The target is the bacterial DNA polymerase III subunit chi.

Target sequence: MPRVEFIRLKKPEKAKHLCELAEEYFNAGKRVLVTVLDDNQGVTLDGFMWTWKKGAFIPHAWCNGAVDCLDDPVAITTEEQNPNGAQVLIMGKPCSPGFVRQFEHAIDFAELYDDDLANASRQRFAQFREAGLDPGMRQ

Starting nanobody, numbered sequentially along the chain: QLQLVESGGGLVQAGGSMRLSCAASGSLDNGFDGWHRQAPGKQRELVAAISDENQYYDDSVKGRFTISRDNTKNTVYLQMNSLKVEDTAVYYCARSDYDADFKMYWGQGTQVTVSS

Backbone model:
Amino acid sequence: MPRVEFIRLKKPEKAKHLCELAEEYFNAGKRVLVTVLDDNQGVTLDGFMWTWKKGAFIPHAWCNGAVDCLDDPVAITTEEQNPNGAQVLIMGKPCSPGFVRQFEHAIDFAELYDDDLANASRQRFAQFREAGLDPGMRQ
Amino acid sequence: QLQLVESGGGLVQAGGSMRLSCAASGSLDNGFDGWHRQAPGKQRELVAAISDENQYYDDSVKGRFTISRDNTKNTVYLQMNSLKVEDTAVYYCARSDYDADFKMYWGQGTQVTVSS
């Protein structure tokens, strides 16, 4: 049963949080999958993850179907597929409960800086609860 | 709306040098600037990127290319030395701030052709 957590975002800094989480779990020896909405976000996060913090090193790949990601400890994808055998799912894009169940740990966000996004995140939280995933808030 | 304008491309002999410039129409918050390239029949690839925190270079250009930026002019540069025919591509500057939507702003591209 996955541990499902939501992280509150008070500012529009999701890309930074995606990098922080990927680094955290990579350094803990876990394989990580990060979902993004579309190819533009994928290209953006790929470049940002190389440059977002001085001294940081997150080996990663943007997995757009043309590149084999089997050996990458952090993979970025637009699809509900697990190309690198990740144990940790970081939902830059919302994922279905069925996909979330496949991971040890799944992380979503509550975007409190925008009313529509905050409402959407509450709806996702309720969907996960109704699916029996027992989501919580990260402190 | 942020606009990016590349300049400095053209034809150069192998072994030569070229400097690309990318001027932005306005300031962005903390984020990164990058140069990507797309050779005929290939995918667009990240060549170099720079932020306040770090720099990145693709292995194929390390030691030959240098990314830099001038914050007073809102301009990012790519100095390309020891050019090879394999460097022939359309070069795109790109800029992103790290807001919630990850928007990447692209220039129109500038052709770099390296002749043997």
């Amino acid at each position: 049963m996955p541990r499902v957590e939501f992280i509150r975002l008070k500012k529009p800094e999701k890309a930074k949080h995606l990098c922080e989480l990927a680094e955290e779990y990579f350094n803990a020896g876990k394989r990580v999958l990060v979902t993004v909405l579309d190819d533009n976000q994928g290209v953006t996060l790929d470049g940002f993850m190389w440059t977002w913090k001085k001294g940081a090193f997150i080996p990663h790949a943007w997995c757009n179907g043309a590149v084999d990601c089997l050996d990458d400890p952090v993979a970025i994808t637009t699809e509900e597929q697990n190309p690198n055998g990740a144990q940790v799912l970081i939902m830059g894009k919302p994922c279905s409960p069925g996909f979330v169940r496949q991971f040890e740990h799944a992380i979503d966000f509550a975007e409190l800086y925008d009313d529509d996004l905050a409402n959407a995140s509450r709806q996702r939280f309720a969907q996960f609860r109704e699916a029996g995933l027992d989501p919580g808030m990260r402190q | 709306q942020l606009q990016l304008v590349e300049s400095g491309g053209g034809l150069v002999q192998a072994g030569g040098s070229m400097r690309l410039s990318c001027a932005a129409s306005g300031s962005l918050d903390n984020g990164f600037d990058g140069w990507h390239r797309q050779a005929p029949g290939k995918q667009r690839e990240l060549v170099a990127a720079i932020s306040d925190e770090n720099q990145y270079y693709d292995d194929s250009v390390k030691g030959r290319f240098t990314i830099s930026r001038d914050n007073t002019k809102n301009t990012v540069y790519l100095q390309m030395n020891s050019l090879k025919v394999e460097d022939t591509a359309v070069y795109y500057c790109a800029r992103s701030d790290y807001d919630a939507d990850f928007k990447m702003y692209w220039g129109q591209g500038t052709q770099v052709t390296v002749s043997s």

All structures and binding effects described here are predicted by computation, and none has been measured at the bench.

The first variant carries F32R in the binder's CDR1, and it ranks far worse than the starting design, our initial reference. F32 lies against T44, G47 and F48 on a target helix, whereas the arginine variant cannot be placed on the target with confidence. A flexible, charged side chain is probably a poor substitute for a flat ring on this largely nonpolar patch.

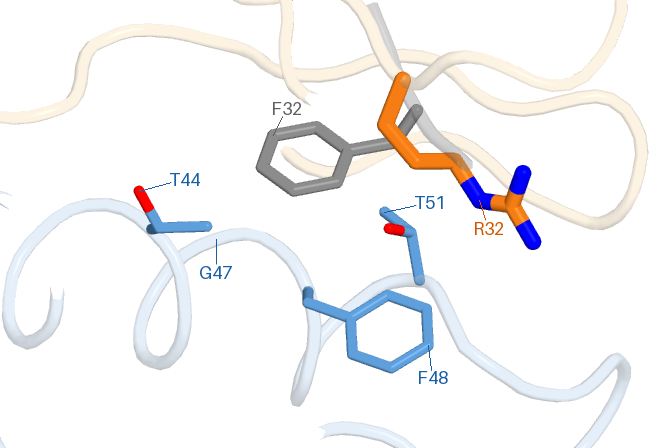
F32R beside target T44, G47, F48 and T51, with the old side chain in gray, the new one in orange and target residues in blue. Throughout, dashed lines are the polar contacts of just the one model drawn; the text counts only contacts that most of the models share.

With Y56E, in CDR2, predicted affinity decreases sharply. The tyrosine rests against target W50, and with glutamate there is no reliable model of the complex. The likely cost is trading an aromatic partner for a carboxylate, which covers little of the tryptophan and prefers to stay in water.

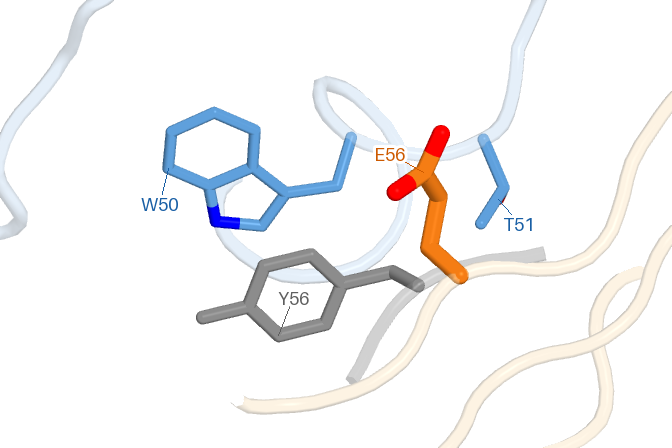
Y56E with target W50 and T51.

Back in CDR1, F32H leaves computed binding about unchanged, and the reference keeps its phenylalanine. Histidine gives up target T44 and G47 but stays on F48, and it also contacts and hydrogen-bonds to T51. Elsewhere, binder F102 picks up target L45 while binder E53 loses target W52. Taken with the arginine result, this suggests that a flat ring is what matters at position 32, even a fairly polar one.

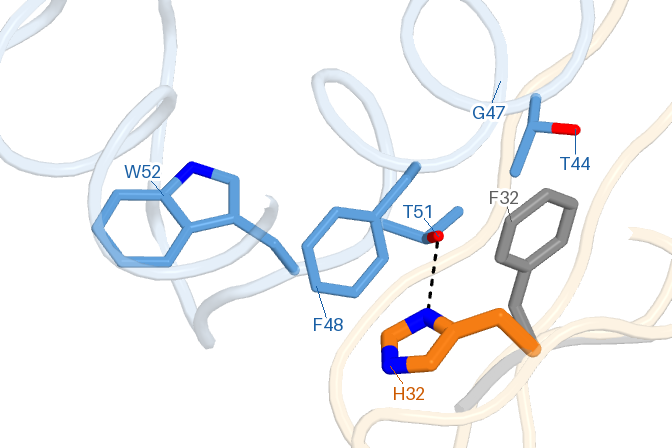
F32H among target T44, G47, F48, T51 and W52.

D99S, in CDR3, increases predicted affinity, and this variant becomes the reference. Aspartate only grazes target P12 and A15, and serine only P12, so the contacts do not explain the gain. It may help to remove a negative charge that has no partner and lies near target E13.

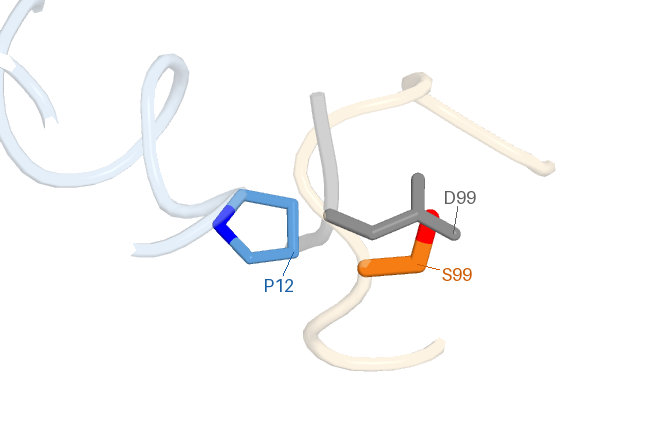
D99S next to target P12.

Computed binding goes down with S51G in CDR2. The serine sits against target T51 and hydrogen-bonds to its backbone, while glycine hardly reaches it. The neighbors shift too: binder E53 loses target W52 and K53, and binder N54 moves its hydrogen bond from the backbone of target W50 to that of K53. Small as it is, the serine seems to hold this loop in register.

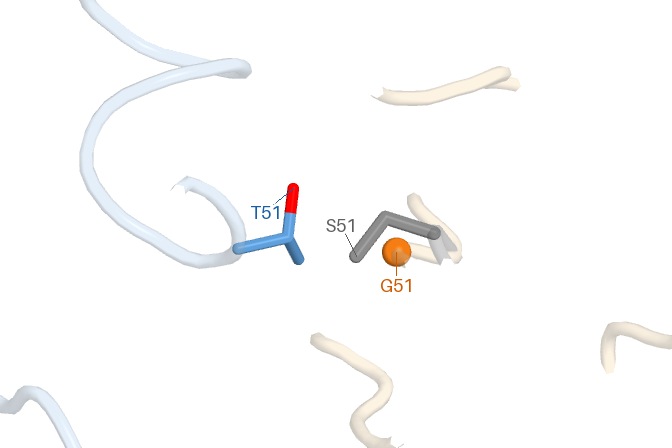
S51G next to target T51.

The CDR3 substitution S96T ranks far worse than the reference. S96 makes only glancing contact with target T44, and the threonine variant gives no trustworthy complex to inspect. The extra methyl group might crowd the interface or disturb the base of the loop, but the contacts cannot settle this.

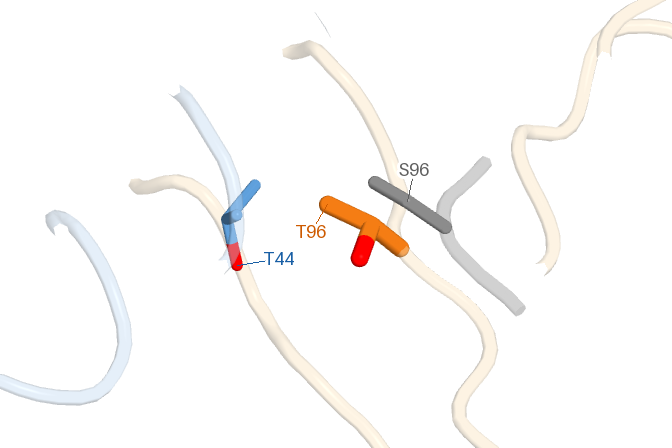
S96T next to target T44.

Further along CDR3, K103R makes computed binding go up and is carried forward with D99S. Where lysine merely brushes target T44, arginine forms a salt bridge with target D38 and lies against N40. Binder A100 also gains contact with target Y113. Since the charge is the same, the advantage probably comes from the reach and hydrogen-bonding geometry of the guanidinium group.

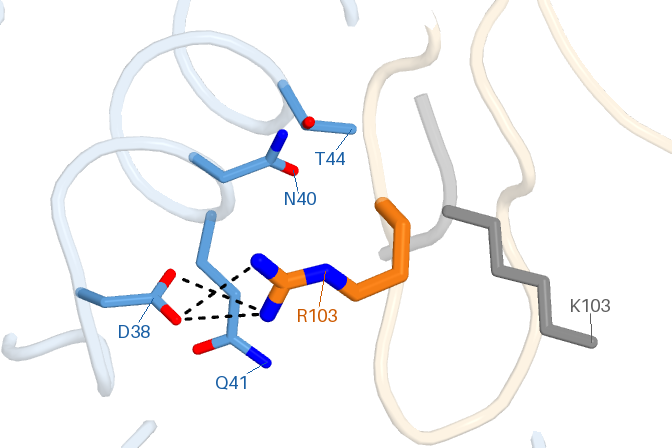
K103R with target D38, N40, Q41 and T44.

Y98S, also in CDR3, ranks better and joins the reference. Both tyrosine and serine contact target F48, so no new interaction accounts for the improvement. One possibility is that the ring is more bulk than this spot needs, and the loop settles more easily with a small residue.

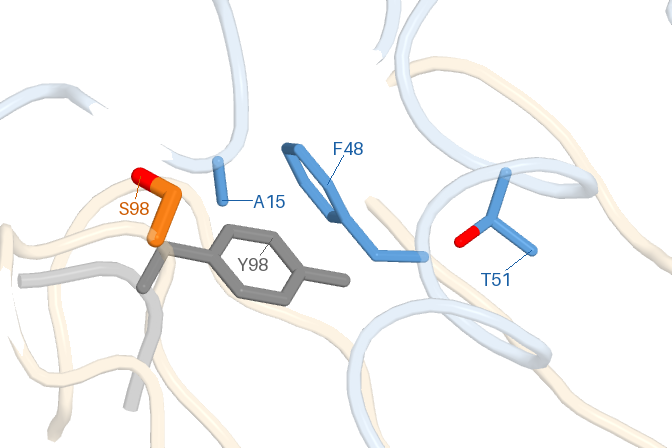
Y98S with target A15, F48 and T51.

Next comes R103P, and computed binding goes down steeply. The salt bridge to target D38 and the contact with N40 disappear, leaving a faint touch on T44, and the nanobody docks differently. Proline also restricts the backbone and lacks an amide hydrogen, so the damage may extend to the shape of CDR3.

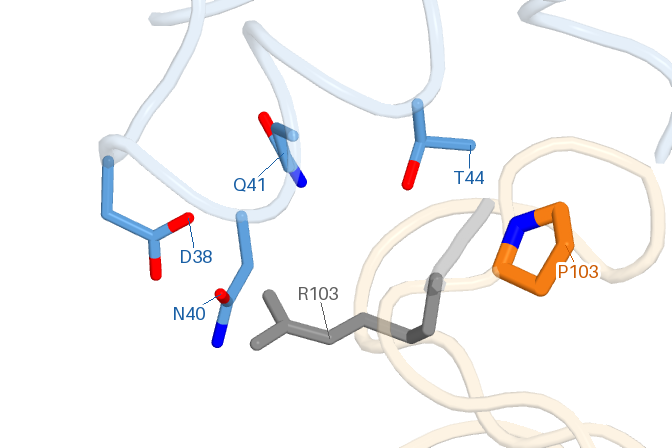
R103P with target D38, N40, Q41 and T44.

Predicted affinity decreases with E53G in CDR2. The glutamate lies along target W52, K53 and K54, whereas glycine keeps no consistent contact. The variant presumably pays for losing both that packing and a negative charge beside two lysines.

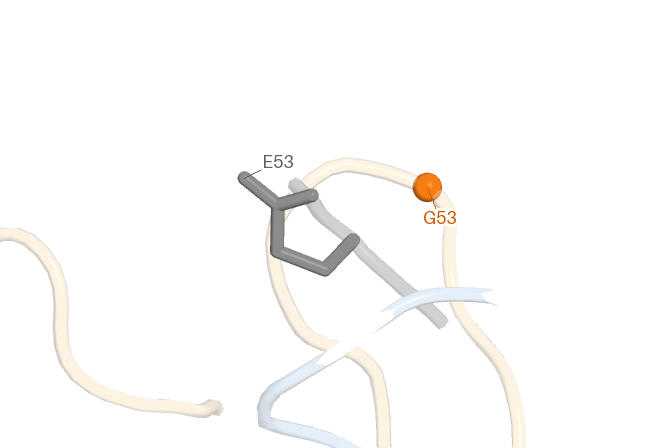
E53G, with the old binder laid onto the new pose and no target residue close enough to be drawn.

At the same position, E53D ranks worse than the reference. Aspartate only just reaches target K54, and binder S51 loses its hydrogen bond to the backbone of target T51. Binder N54 switches its own bond from the backbone of target W50 to that of T51 and gains contact with K54. Charge alone therefore appears insufficient, and the extra methylene of glutamate probably lets it lie along the target without displacing its neighbors.

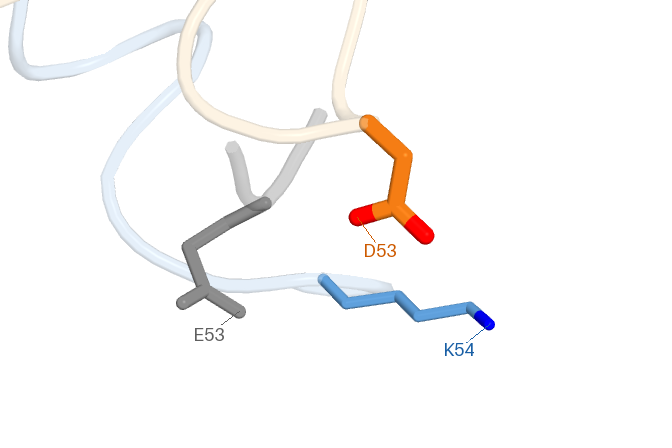
E53D near target K54, with the old binder laid onto the new pose.

When CDR3 takes R103Y, computed binding goes down. Tyrosine preserves the contact with target N40 but cannot form the salt bridge to D38, and in the framework, binder Q43 loses a hydrogen bond to target N64. A large, flat side chain seems to do only part of the arginine's job.

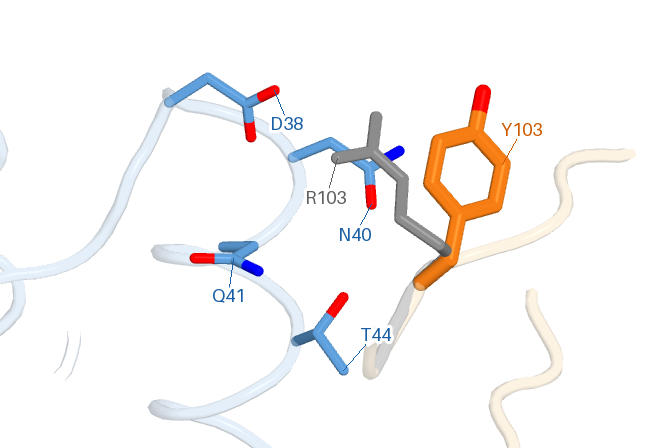
R103Y with target D38, N40, Q41 and T44.

One residue along, M104A ranks about the same, so methionine stays. Alanine gives up the side-chain packing against target V43 and T44, but its backbone still hydrogen-bonds to N40 and T44. This position appears to contribute mainly through its main chain.

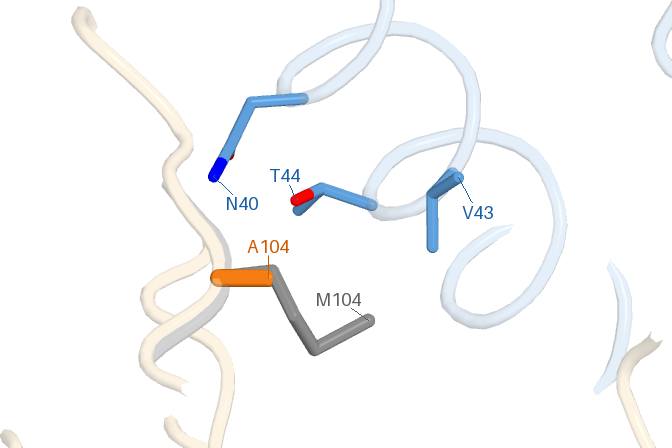
M104A with target N40, V43 and T44.

S99M brings a large decrease in predicted affinity. In the current reference, this CDR3 serine skims target P12, K14 and A15. Methionine reaches target F48 and makes a main-chain hydrogen bond with the backbone of A15, but binder A100 comes away from target Y113. The larger residue may win its own contacts by pulling the loop out of a better arrangement.

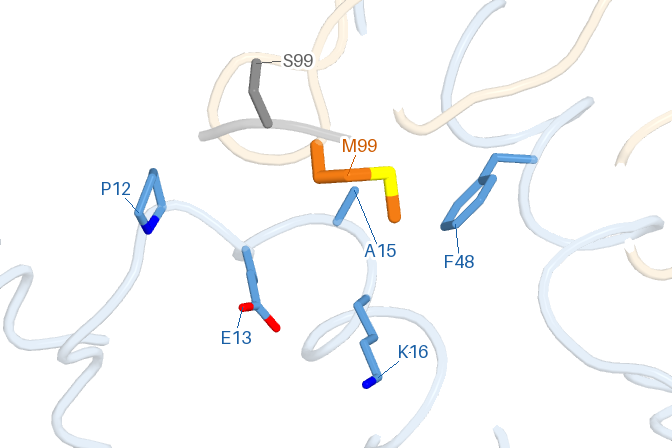
S99M among target P12, E13, A15, K16 and F48.

The S99L variant ranks worse than the reference. Leucine contacts target E13 and F48, and its main chain hydrogen-bonds to the backbone of K14 and A15, while the backbone of binder F102 gains a bond to target T44. In exchange, binder S98 loses target F48, binder A100 loses target Y113, and binder N54 loses its bond to the backbone of target W50. As with methionine, bulk here seems to cost the rest of the interface more than it earns locally.

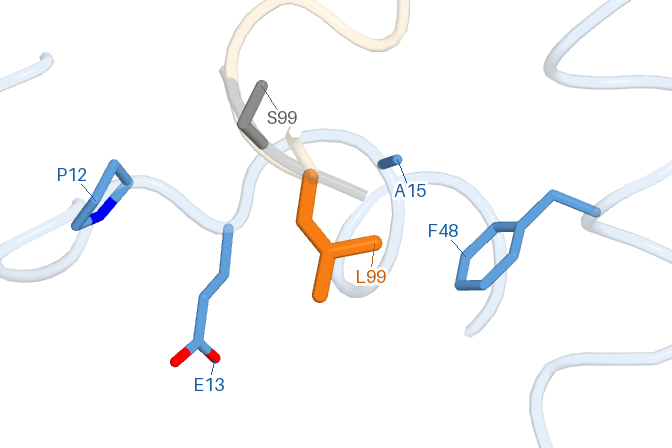
S99L among target P12, E13, A15 and F48.

With F102L, in CDR3, computed binding goes down a long way. The phenylalanine sits in a pocket formed by target K14, A15, L18, V36, Q41 and T44. Leucine adds L45 and a backbone hydrogen bond to T44, but no longer reaches K14, L18 or V36. Binder A100 also loses target Y113, and the salt bridge from binder R103 to target D38 breaks. The ring probably both fills the pocket and positions the residues around it.

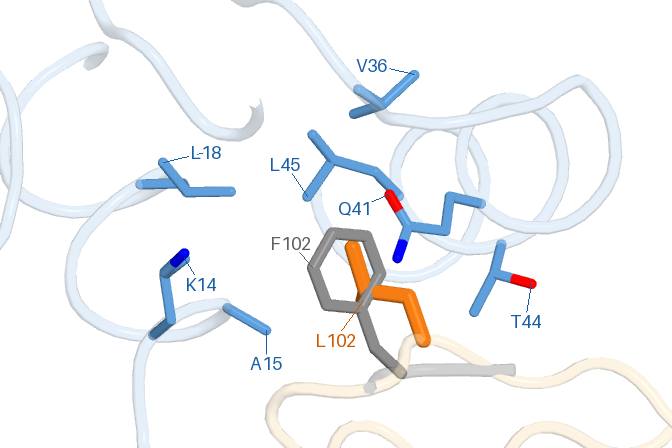
F102L among target K14, A15, L18, V36, Q41, T44 and L45.

The best design overall combines Y98S, D99S and K103R, all in CDR3. It ranks far better than the starting nanobody, and its interface is predicted with confidence.

Final sequence: QLQLVESGGGLVQAGGSMRLSCAASGSLDNGFDGWHRQAPGKQRELVAAISDENQYYDDSVKGRFTISRDNTKNTVYLQMNSLKVEDTAVYYCARSDSSADFRMYWGQGTQVTVSS

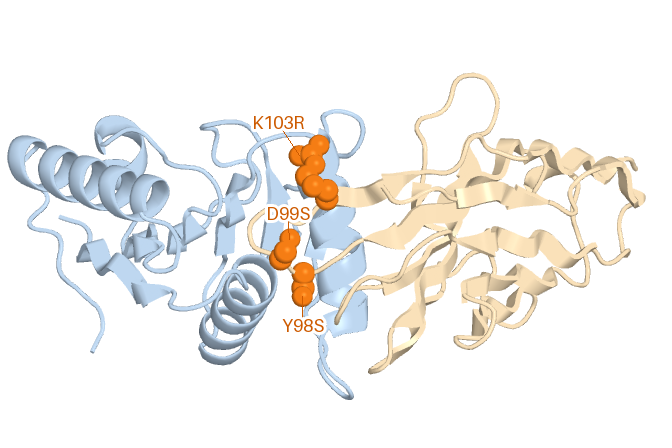
The whole final complex, with the target in pale blue, the binder in pale orange and the side chains that differ from the start as orange spheres.

Against this target, the predictions favor a binder built around aromatic contacts: F102 in the pocket lined by target A15, L18 and V36, Y56 against target W50, and a ring at position 32, phenylalanine or histidine, against target F48. They also favor two charged residues with sufficient reach, R103 for target D38 and E53 along target W52, K53 and K54, supported by the hydrogen bond from binder S51 to the backbone of target T51. Binder position 104 bonds through its backbone and accepts either methionine or alanine. Framework residues H36 and W106 against target V43, and Q43 against target N64 and A66, add to the modelled interface, although no variant tests them.

Binder positions 96, 98 and 99 do best with serine among the residues tried. The predictions disfavor arginine at 32 or glutamate at 56 in place of the rings, shorter side chains at 51, 53 or 102, proline or tyrosine at 103, threonine at 96, and large hydrophobic residues at 99, even when they make new contacts of their own.